# Fitting a minibinder to a lysine-rich surface on mimivirus R408

A site lined with lysine and arginine poses an awkward chemical problem. Their charged tips attract acids, but their long, flexible side chains are comfortable in water, and every polar group a binder covers needs a replacement for the water it loses. Uncharacterized protein R408, from Acanthamoeba polyphaga mimivirus, presents such a surface, with amides and aromatic rings mixed in.

The target sequence: MSNDTLFISLGSTCGIAYQLQKLGLKKESLPFDWVKSDNITSICHIIKNGFDSFGEFSQLELQRQSTKHPVLETDDWISTENTVSYVYRNKIGTQFFHDFPDQFDSETSSIYINFKNKYIRRFDRFYGLFSSGKKLVFIRDEFKPNKLSRESVEELIDLLVSMLSNNTTINFILCIHNPSNKSFGWIDSLEKKYNFIKIIIDNNKFNGWQRDNLNWKEILLNE

The starting design, a 63-residue minibinder: MNPLAERRLERIRRKFGLSDDQYEELLADFEFLHIFVADPDNEKHLLSVLDDSEEWAEDYFGD

The predicted pose of the binder on its target:
């Protein structure tokens, strides 16, 4: 296995980042690691427009208080404290469970400034990957199968490919959580069009956000 | 279970015609979100979680 491979979560929940961390395949946090994102179209919008479409002050609305969402300042998944966290959502459906230890009412609040600086660093890392000269393995674990379309998947893949430079290469893994057994008549043709993608349909019941029911070592490492 | 949540979850079940297995999936999503509610007696926070669960049901079982 080449040490020149990077694994990048595109959501839709924290499960992929968790599994990457568990397997020792993740060193630093990226923008989609610890959020709950909406559909693929929203991911495309964020990637095209950067932090402003994701976390600019006017984009954020407080949803609720919560008792078990640790605030993650570093790239470590750590919480042992009983804190009240503040769950925010942006206008394109991203939910922030781990970023706000208190509410805020201005863009000069230290709560907001710390969040902004953290995610600007994460976006800078993310964009820098596309000229890294390494193999990028993007993983999306889709929990909104009814909003999934051939066109939305193609849009995301084409966007990612368009950003590659400096001999950087791409693989793309789409895992579809599909307990309703919805039919996806476009998978075979999509896999023929792109020789670097892999689509996995998981028809099992939801078994926790960690996604421990799948063999991620095999999926990610071909073992 | 909070009676408001119970009534809303049953309404979601009927709205989407959920089977027993599908309803179990809805309950798992709700339980996942509900364990994070700081004050489960706060109706606004509980309704926010139930709205997320209804969106989840629509995303999996709608149409």
């Amino acid at each position: 296995m080449s040490n020149d491979t990077l694994f990048i979560s595109l959501g839709s929940t924290c499960g992929i980042a968790y599994q990457l961390q568990k397997l020792g395949l993740k060193k630093e946090s990226l923008p989609f690691d610890w959020v709950k994102s909406d559909n693929i179209t929203s991911i495309c919008h964020i990637i095209k427009n950067g932090f402003d479409s994701f976390g600019e002050f006017s984009q954020l609305e407080l949803q609720r208080q919560s008792t078990k969402h640790p605030v993650l300042e570093t790239d470590d998944w750590i919480s042992t404290e009983n804190t009240v966290s503040y769950v925010y959502r942006n206008k394109i459906g991203t939910q922030f469970f781990h970023d706000f230890p208190d509410q805020f009412d201005s863009e000069t609040s230290s709560i907001y400034i710390n969040f902004k600086n953290k995610y600007i660093r994460r976006f800078d890392r993310f964009y820098g990957l596309f000229s890294s000269g390494k193999k990028l393995v993007f993983i999306r674990d889709e929990f909104k199968p009814n909003k999934l379309s051939r066109e939305s998947v193609e849009e995301l893949i084409d966007l990612l490919v368009s950003m590659l430079s400096n001999n950087t290469t791409i693989n793309f893994i789409l895992c579809i959580h599909n307990p309703s057994n919805k039919s996806f008549g476009w998978i075979d043709s999509l896999e023929k069009k792109y020789n670097f993608i892999k689509i996995i349909i998981d028809n099992n019941k939801f078994n926790g956000w960690q996604r421990d029911n799948l063999n991620w070592k095999e999926i990610l490492l071909n073992e | 279970m909070n009676p408001l949540a119970e009534r809303r979850l049953e309404r979601i079940r009927r709205k989407f015609g959920l089977s027993d297995d599908q309803y179990e999936e809805l309950l798992a999503d709700f339980e996942f979100l509900h364990i994070f509610v700081a004050d489960p007696d706060n109706e606004k926070h509980l309704l926010s979680v139930l709205d997320d669960s209804e969106e989840w049901a629509e995303d999996y079982f709608g149409d």

All structures and binding changes here come from a model's predictions and are not measurements. Each round applies its edits to the binder that is currently the running best.

## The faces of helices 2 and 3

Problem, round 1: Does the Asp52 to Glu variant lose predicted affinity for the target?

Solution: No, it fares as poorly as the start, which remains the running best. The edit lengthens an acid on helix 3 by one carbon, but neither design docks reliably, so there are no contacts to compare.

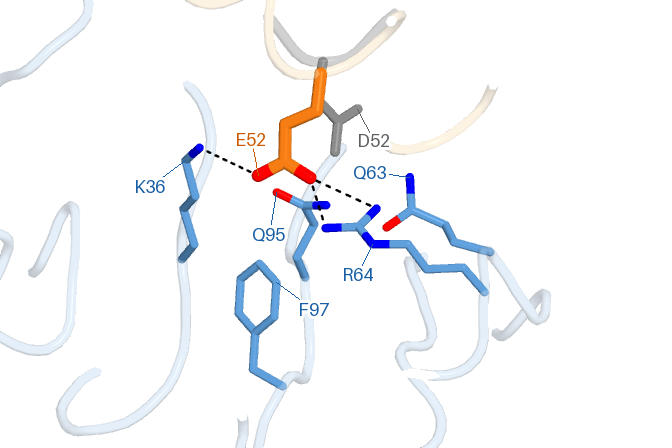
Asp52 to Glu, with the old side chain gray, the new one orange, and target Arg64, Gln95 and Phe97 blue. In every panel, a dashed line is a polar contact in that particular model; only those that persist from model to model count as bonds in the text.

Problem, round 2: Would Leu33 to Phe, Phe36 to Glu and His45 to Gln change predicted binding?

Solution: No, it stays just as poor. Moving an aromatic ring along helix 2, adding an acid and placing an amide on helix 3 yield no dependable pose. The edits are dropped.

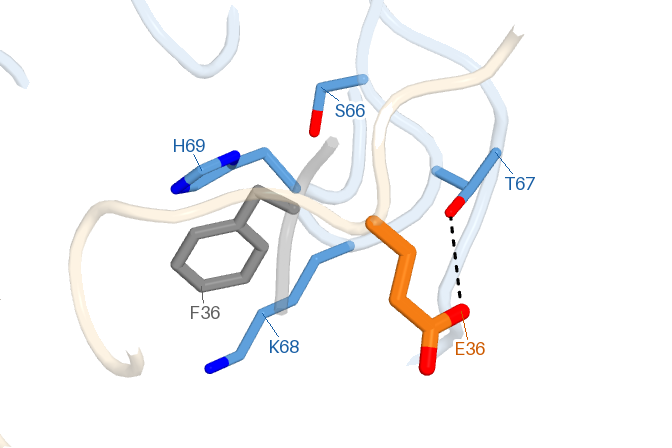
Phe36 to Glu, with target Ser66, Thr67, Lys68 and His69.

Problem, round 3: Is the predicted effect of Glu25 to Lys and Asp59 to Phe on affinity positive, negative, or null?

Solution: Null. Trading two acids for a base and a ring makes the binder less negative, but its placement remains uncertain. The start stays.

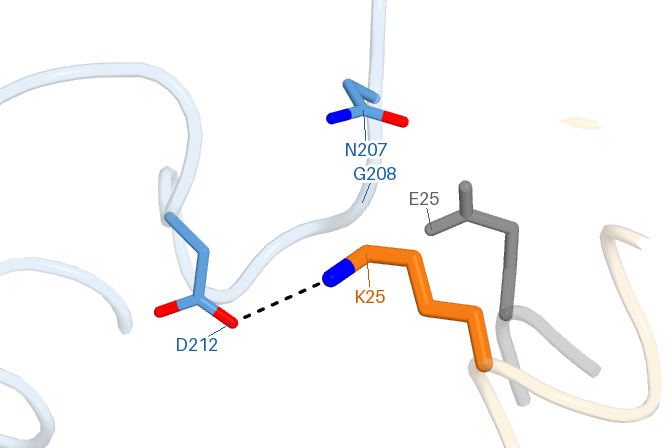
Glu25 to Lys, with the old binder overlaid on the new pose and target Asn207, Gly208 and Asp212.

Problem, round 4: Does the Phe36 to Val variant lose predicted affinity?

Solution: No, it is equally poor and is set aside. A smaller, branched hydrophobic side chain on helix 2 settles the binder no better than the ring does.

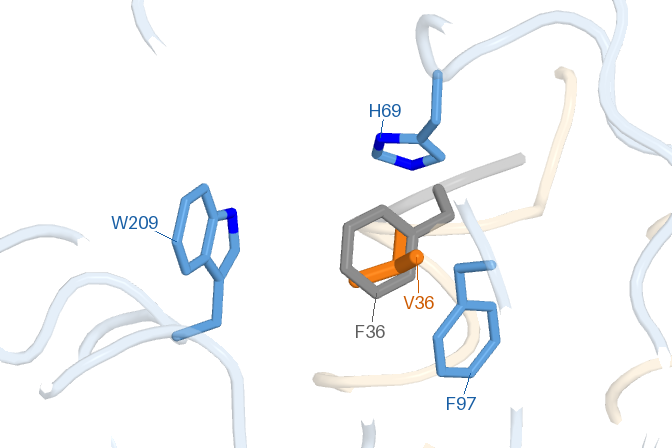
Phe36 to Val, with the old binder overlaid on the new pose and target His69, Phe97 and Trp209.

Problem, round 5: Would Asp29 to Phe and His45 to Trp leave the design binding any differently in the model?

Solution: Yes, it is predicted to bind more strongly and becomes the running best. A definite pose emerges: binder Phe29 rests against target Phe206, while binder Trp45 lies against target Arg64 and Gln65. Rings pack well on other rings, and tryptophan's broad face suits long polar side chains. The two plausibly anchor separate patches, although neither edit can take the credit alone.

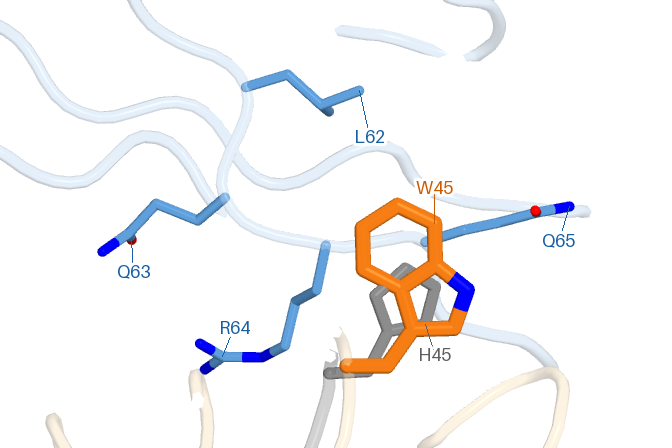
His45 to Trp, with target Leu62, Gln63, Arg64 and Gln65.

Problem, round 6: Is the predicted effect of Asp21 to Glu, Phe36 to Ser and Trp45 to Phe positive, negative, or null?

Solution: Negative, and the edits are discarded. Beforehand, binder Asp21 forms a salt bridge with target Lys205. Binder Phe36 leans on target Lys68 and His69 and shares a backbone hydrogen bond with target Thr67, while binder Trp45 covers target Arg64 and Gln65. Afterward, the pose is unreliable. Shrinking two aromatic side chains may remove too much packing, but the three effects cannot be separated.

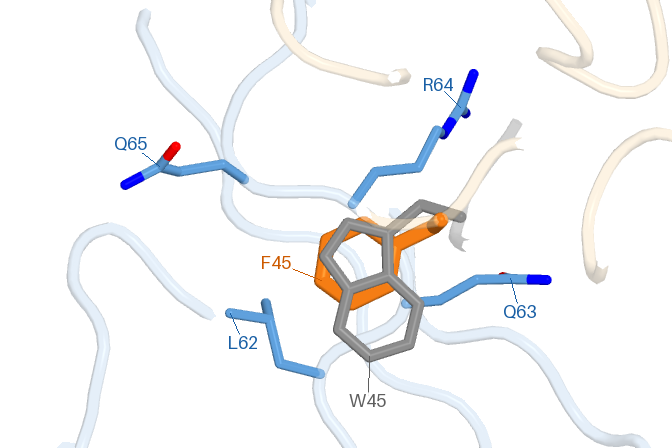
Trp45 to Phe, with the old binder overlaid on the new pose and target Leu62 through Gln65.

## The end of helix 3 and target Asn146

Problem, round 7: Does the variant with Asp59 to Ile and Gly62 to Asp lose predicted affinity?

Solution: Yes, a great deal, so the running best stands. Binder Asp59 packs against target Lys144 and pairs with its charge, and the backbones of binder residues 59 and 62 hydrogen-bond to target Asn146. The variant has no trustworthy pose. A branched side chain at 59, or an added one at 62, may obstruct that close approach.

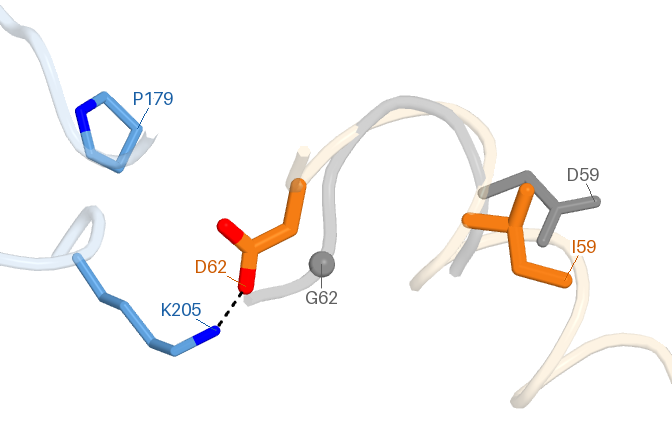
Asp59 to Ile and Gly62 to Asp, with the old binder overlaid on the new pose and target Pro179 and Lys205.

Problem, round 8: Would Asp59 to Gly and Asp63 to Asn alter modelled binding?

Solution: Yes, predicted binding strengthens, and both edits carry forward. Binder residue 59 gives up its packing and salt bridge with target Lys144 but adds a backbone-to-backbone hydrogen bond with target Asn146. Binder Tyr60 gains a hydrogen bond to the backbone of target Phe206. Binder Asp63 only grazes target Asn146, and its replacement makes no lasting contact. Glycine may let the backbones fit more snugly, though this round does not isolate it.

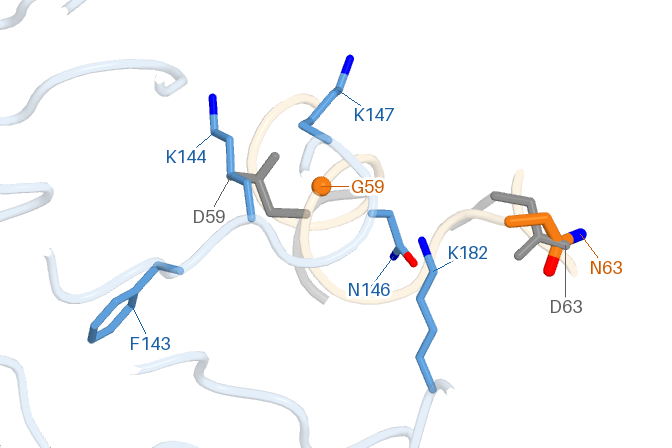
Asp59 to Gly and Asp63 to Asn, with target Lys144, Asn146 and Lys147.

Problem, round 9: Is the predicted effect of Leu33 to Glu and Gly59 to Asp positive, negative, or null?

Solution: Strongly negative, and the pair is dropped. Where binder Leu33 has no stable partner, Glu33 forms salt bridges with target Arg64 and Lys68. Binder Asp59 keeps the backbone bonds to target Asn146 and pairs with target Lys144 and Lys147. However, binder Tyr60 loses hydrogen bonds to target Asn146 and Phe206. Exposed salt bridges often contribute little and may not repay that disturbance, but the contacts alone do not explain so large a fall.

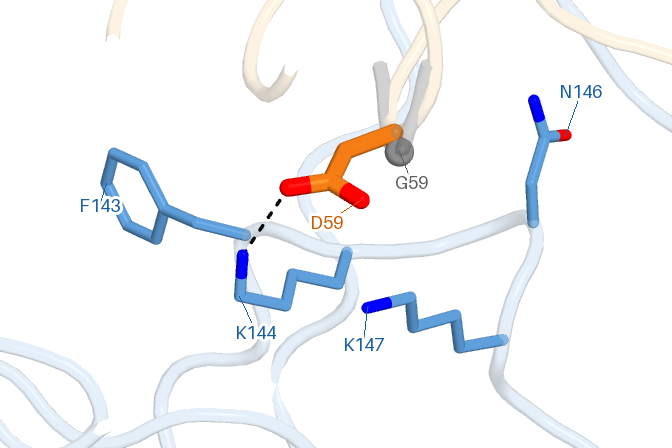
Gly59 to Asp, with target Phe143, Lys144, Asn146 and Lys147.

## Backbone contacts at target Gln65 and Asn146

Problem, round 10: Does the Val37 to Thr variant lose predicted affinity?

Solution: No, predicted affinity is about the same, and valine stays. In the loop after helix 2, binder Val37 brushes target Arg64 and Gln65, while Thr37 touches target Gln65 and Thr67 just as lightly. The two are similar in shape, which probably makes the swap easy. New contacts elsewhere, including a salt bridge from binder Glu24 to target Lys205, bring no evident benefit.

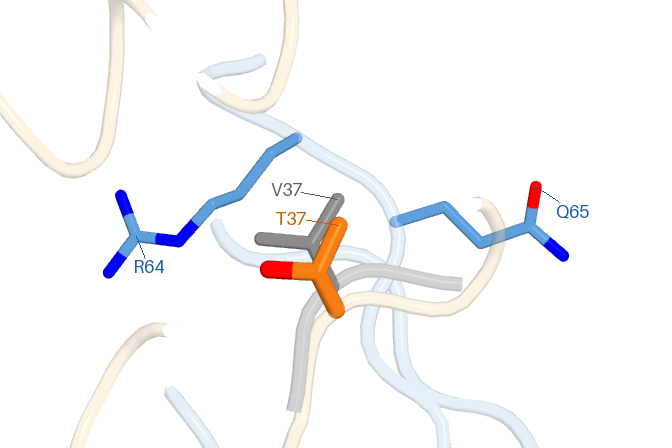
Val37 to Thr, with target Arg64 and Gln65.

Problem, round 11: Would Gly59 to Glu change predicted binding relative to the running best?

Solution: Yes, predicted binding is far weaker, so glycine is retained. Binder Gly59 holds target Asn146 through its backbone, whereas the Glu59 design no longer docks convincingly. This single edit shows that neighboring target lysines do not guarantee a welcome for an acid. Room or flexibility for the backbone seems to matter more.

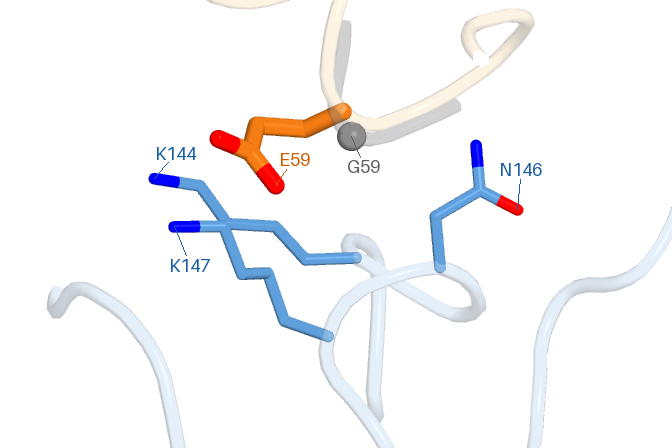
Gly59 to Glu, with target Lys144, Asn146 and Lys147.

Problem, round 12: Is the effect of Val37 to Tyr on computed affinity positive, negative, or null?

Solution: Negative, so valine stays again. In place of valine's glancing contacts, binder Tyr37 presses against target Arg64, His69 and Phe97 and makes a backbone hydrogen bond with target Ser66. Meanwhile, binder Ala38 loses both its packing and its backbone bond with target Gln65. Accommodating the ring may pull the loop away from a more valuable pairing.

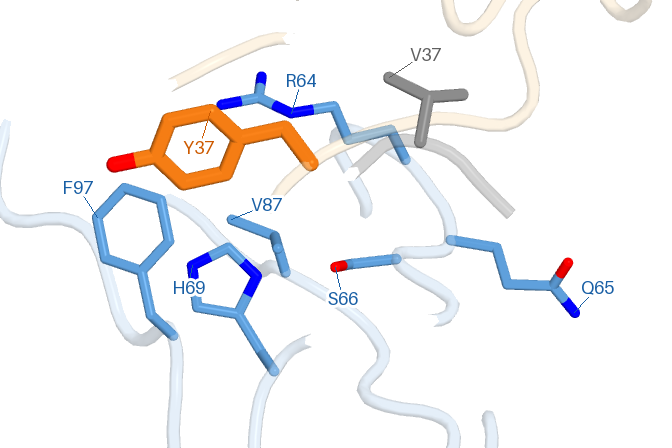
Val37 to Tyr, with target Arg64, Gln65, Ser66, His69 and Phe97.

## Helix 2 and the target loop around Lys68

Problem, round 13: Does the variant with Leu33 to Glu, Phe36 to Ala and Asp41 to Asn lose predicted affinity?

Solution: No, it gains predicted affinity and becomes the running best. Binder Glu33 replaces an unengaged leucine and forms a salt bridge with target Arg64. Binder Ala36 gives up phenylalanine's contacts with target Ser66 and His69, but keeps the backbone bonds to target Thr67 and the packing on target Lys68. Binder residue 41 has no persistent contact in either form.

The gain belongs to the three edits together. It does show that Glu33 can be accommodated, which points suspicion toward Asp59 in round 9.

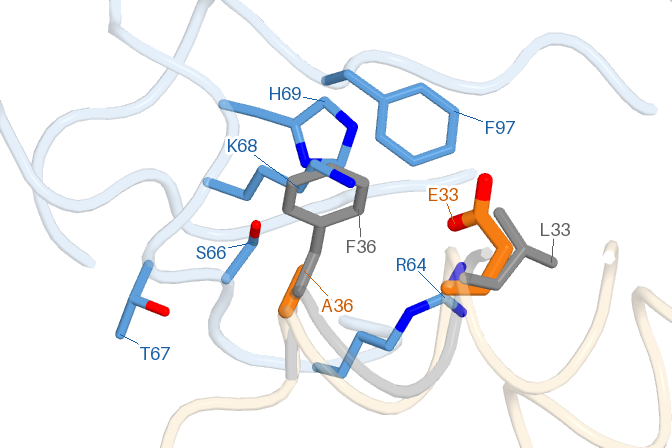
Phe36 to Ala and Leu33 to Glu, with target Arg64, Thr67, Lys68 and His69.

Problem, round 14: Would Gln22 to Ala and Phe32 to Trp make any difference to predicted binding?

Solution: Yes, it weakens in the model, and neither edit is kept. Binder residue 22 loses a faint contact with target Ser180, while Trp32 sits against target Lys68 just as Phe32 does. Binder Trp56 and Phe61 even gain packing on target Phe206 and Pro179, respectively. These contacts leave the decline unexplained.

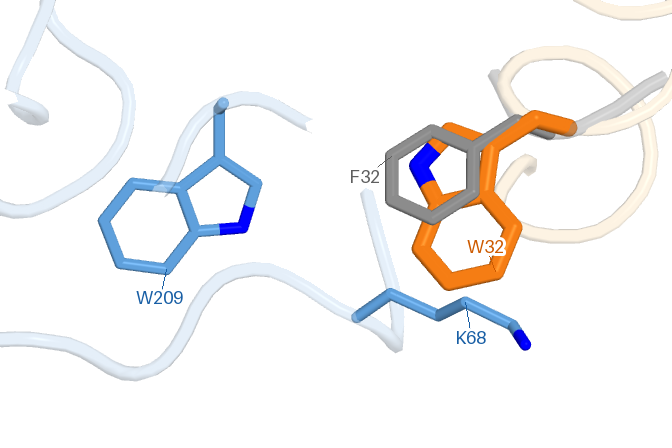
Phe32 to Trp, with target Lys68 and Trp209.

Problem, round 15: Is the effect of Ile35 to Gly on predicted affinity positive, negative, or null?

Solution: Positive, and the edit joins the running best. Binder Ile35 only skims target Thr67 and Lys68, and Gly35 skims just the lysine. Farther away, binder Tyr60 and Phe61 gain packing on target Pro145 and Ser180, respectively. Binder Glu25 leaves target Lys205, while binder Gly59 and Tyr60 each lose a hydrogen bond. Glycine near the end of helix 2 may let the binder resettle, but these mixed changes offer no clear cause.

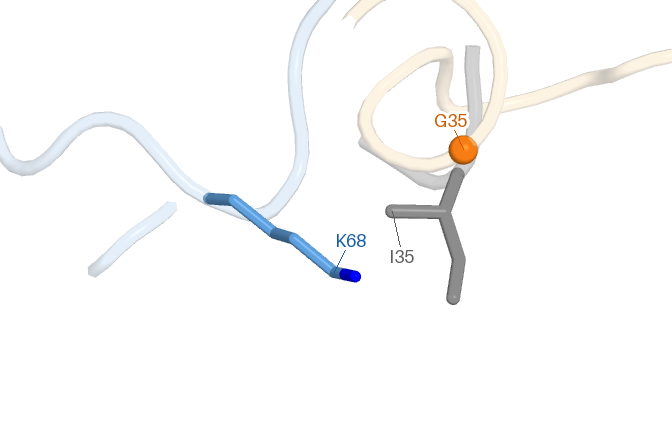
Ile35 to Gly, with target Lys68.

Problem, round 16: Does the variant with Ala36 to Asp and Gly59 to Asp lose predicted affinity?

Solution: Yes, by a wide margin, and both edits are rejected. Binder Asp36 keeps alanine's contacts and adds hydrogen bonds to target Ser66, His69 and the Lys68 backbone. Binder Asp59 again pairs with target Lys144 and Lys147.

Yet binder Tyr60 loses its packing on target Phe143 and its bond to target Asn146, and binder Phe61 leaves target Ser180. Binder Glu55 gains a salt bridge to target Lys144 but also nears the like charge of target Asp38. As in round 9, the acids appear to unsettle the end of helix 3, though neither is tested alone.

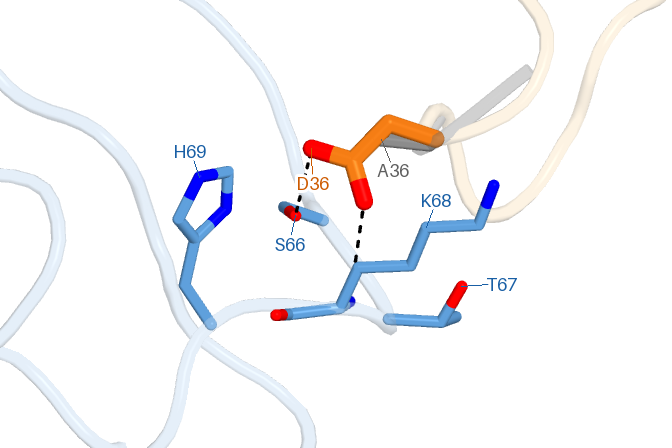
Ala36 to Asp, with target Ser66, Thr67, Lys68 and His69.

## The whole interface

The overall best is the round 15 design, predicted to bind far better than the start. It carries Asp29 to Phe, Leu33 to Glu, Ile35 to Gly, Phe36 to Ala, Asp41 to Asn, His45 to Trp, Asp59 to Gly and Asp63 to Asn.

Its sequence: MNPLAERRLERIRRKFGLSDDQYEELLAFFEFEHGAVADPNNEKWLLSVLDDSEEWAEGYFGN

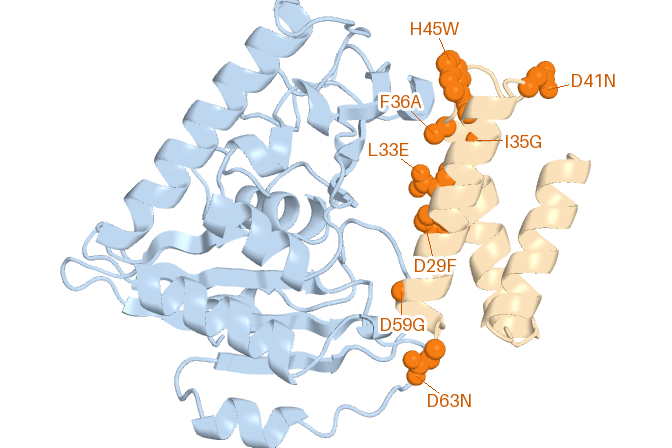
The final complex, with the target pale blue, the binder pale orange, and side chains that differ from the start as orange spheres.

The predictions favor a binder that holds two patches. At one, target Arg64 meets both acids and nonpolar surfaces: binder Glu33 and Asp52 pair with its charge, while binder Trp45 and Val49 pack against it. Binder Ser48 adds a hydrogen bond, and binder Glu55 pairs with target Arg89. Alanines suffice at binder positions 36 and 38, whose backbones bond to target Thr67 and Gln65, and glycine is preferred to isoleucine at 35.

At the other patch, the predictions favor glycines at binder positions 59 and 62, with their backbones bonded to target Asn146. Aromatic rings sit between them: binder Tyr60 against target Phe143, Pro145, His177 and Pro179, and binder Phe61 against target Ser180. Binder Phe29 arrives with the first definite pose but is not among the final interface's steady contacts.

The predictions disfavor replacing binder Gly59 with an acid or placing a bulky ring at 37. Above all, they caution against adding salt bridges or packing at the expense of existing backbone hydrogen bonds.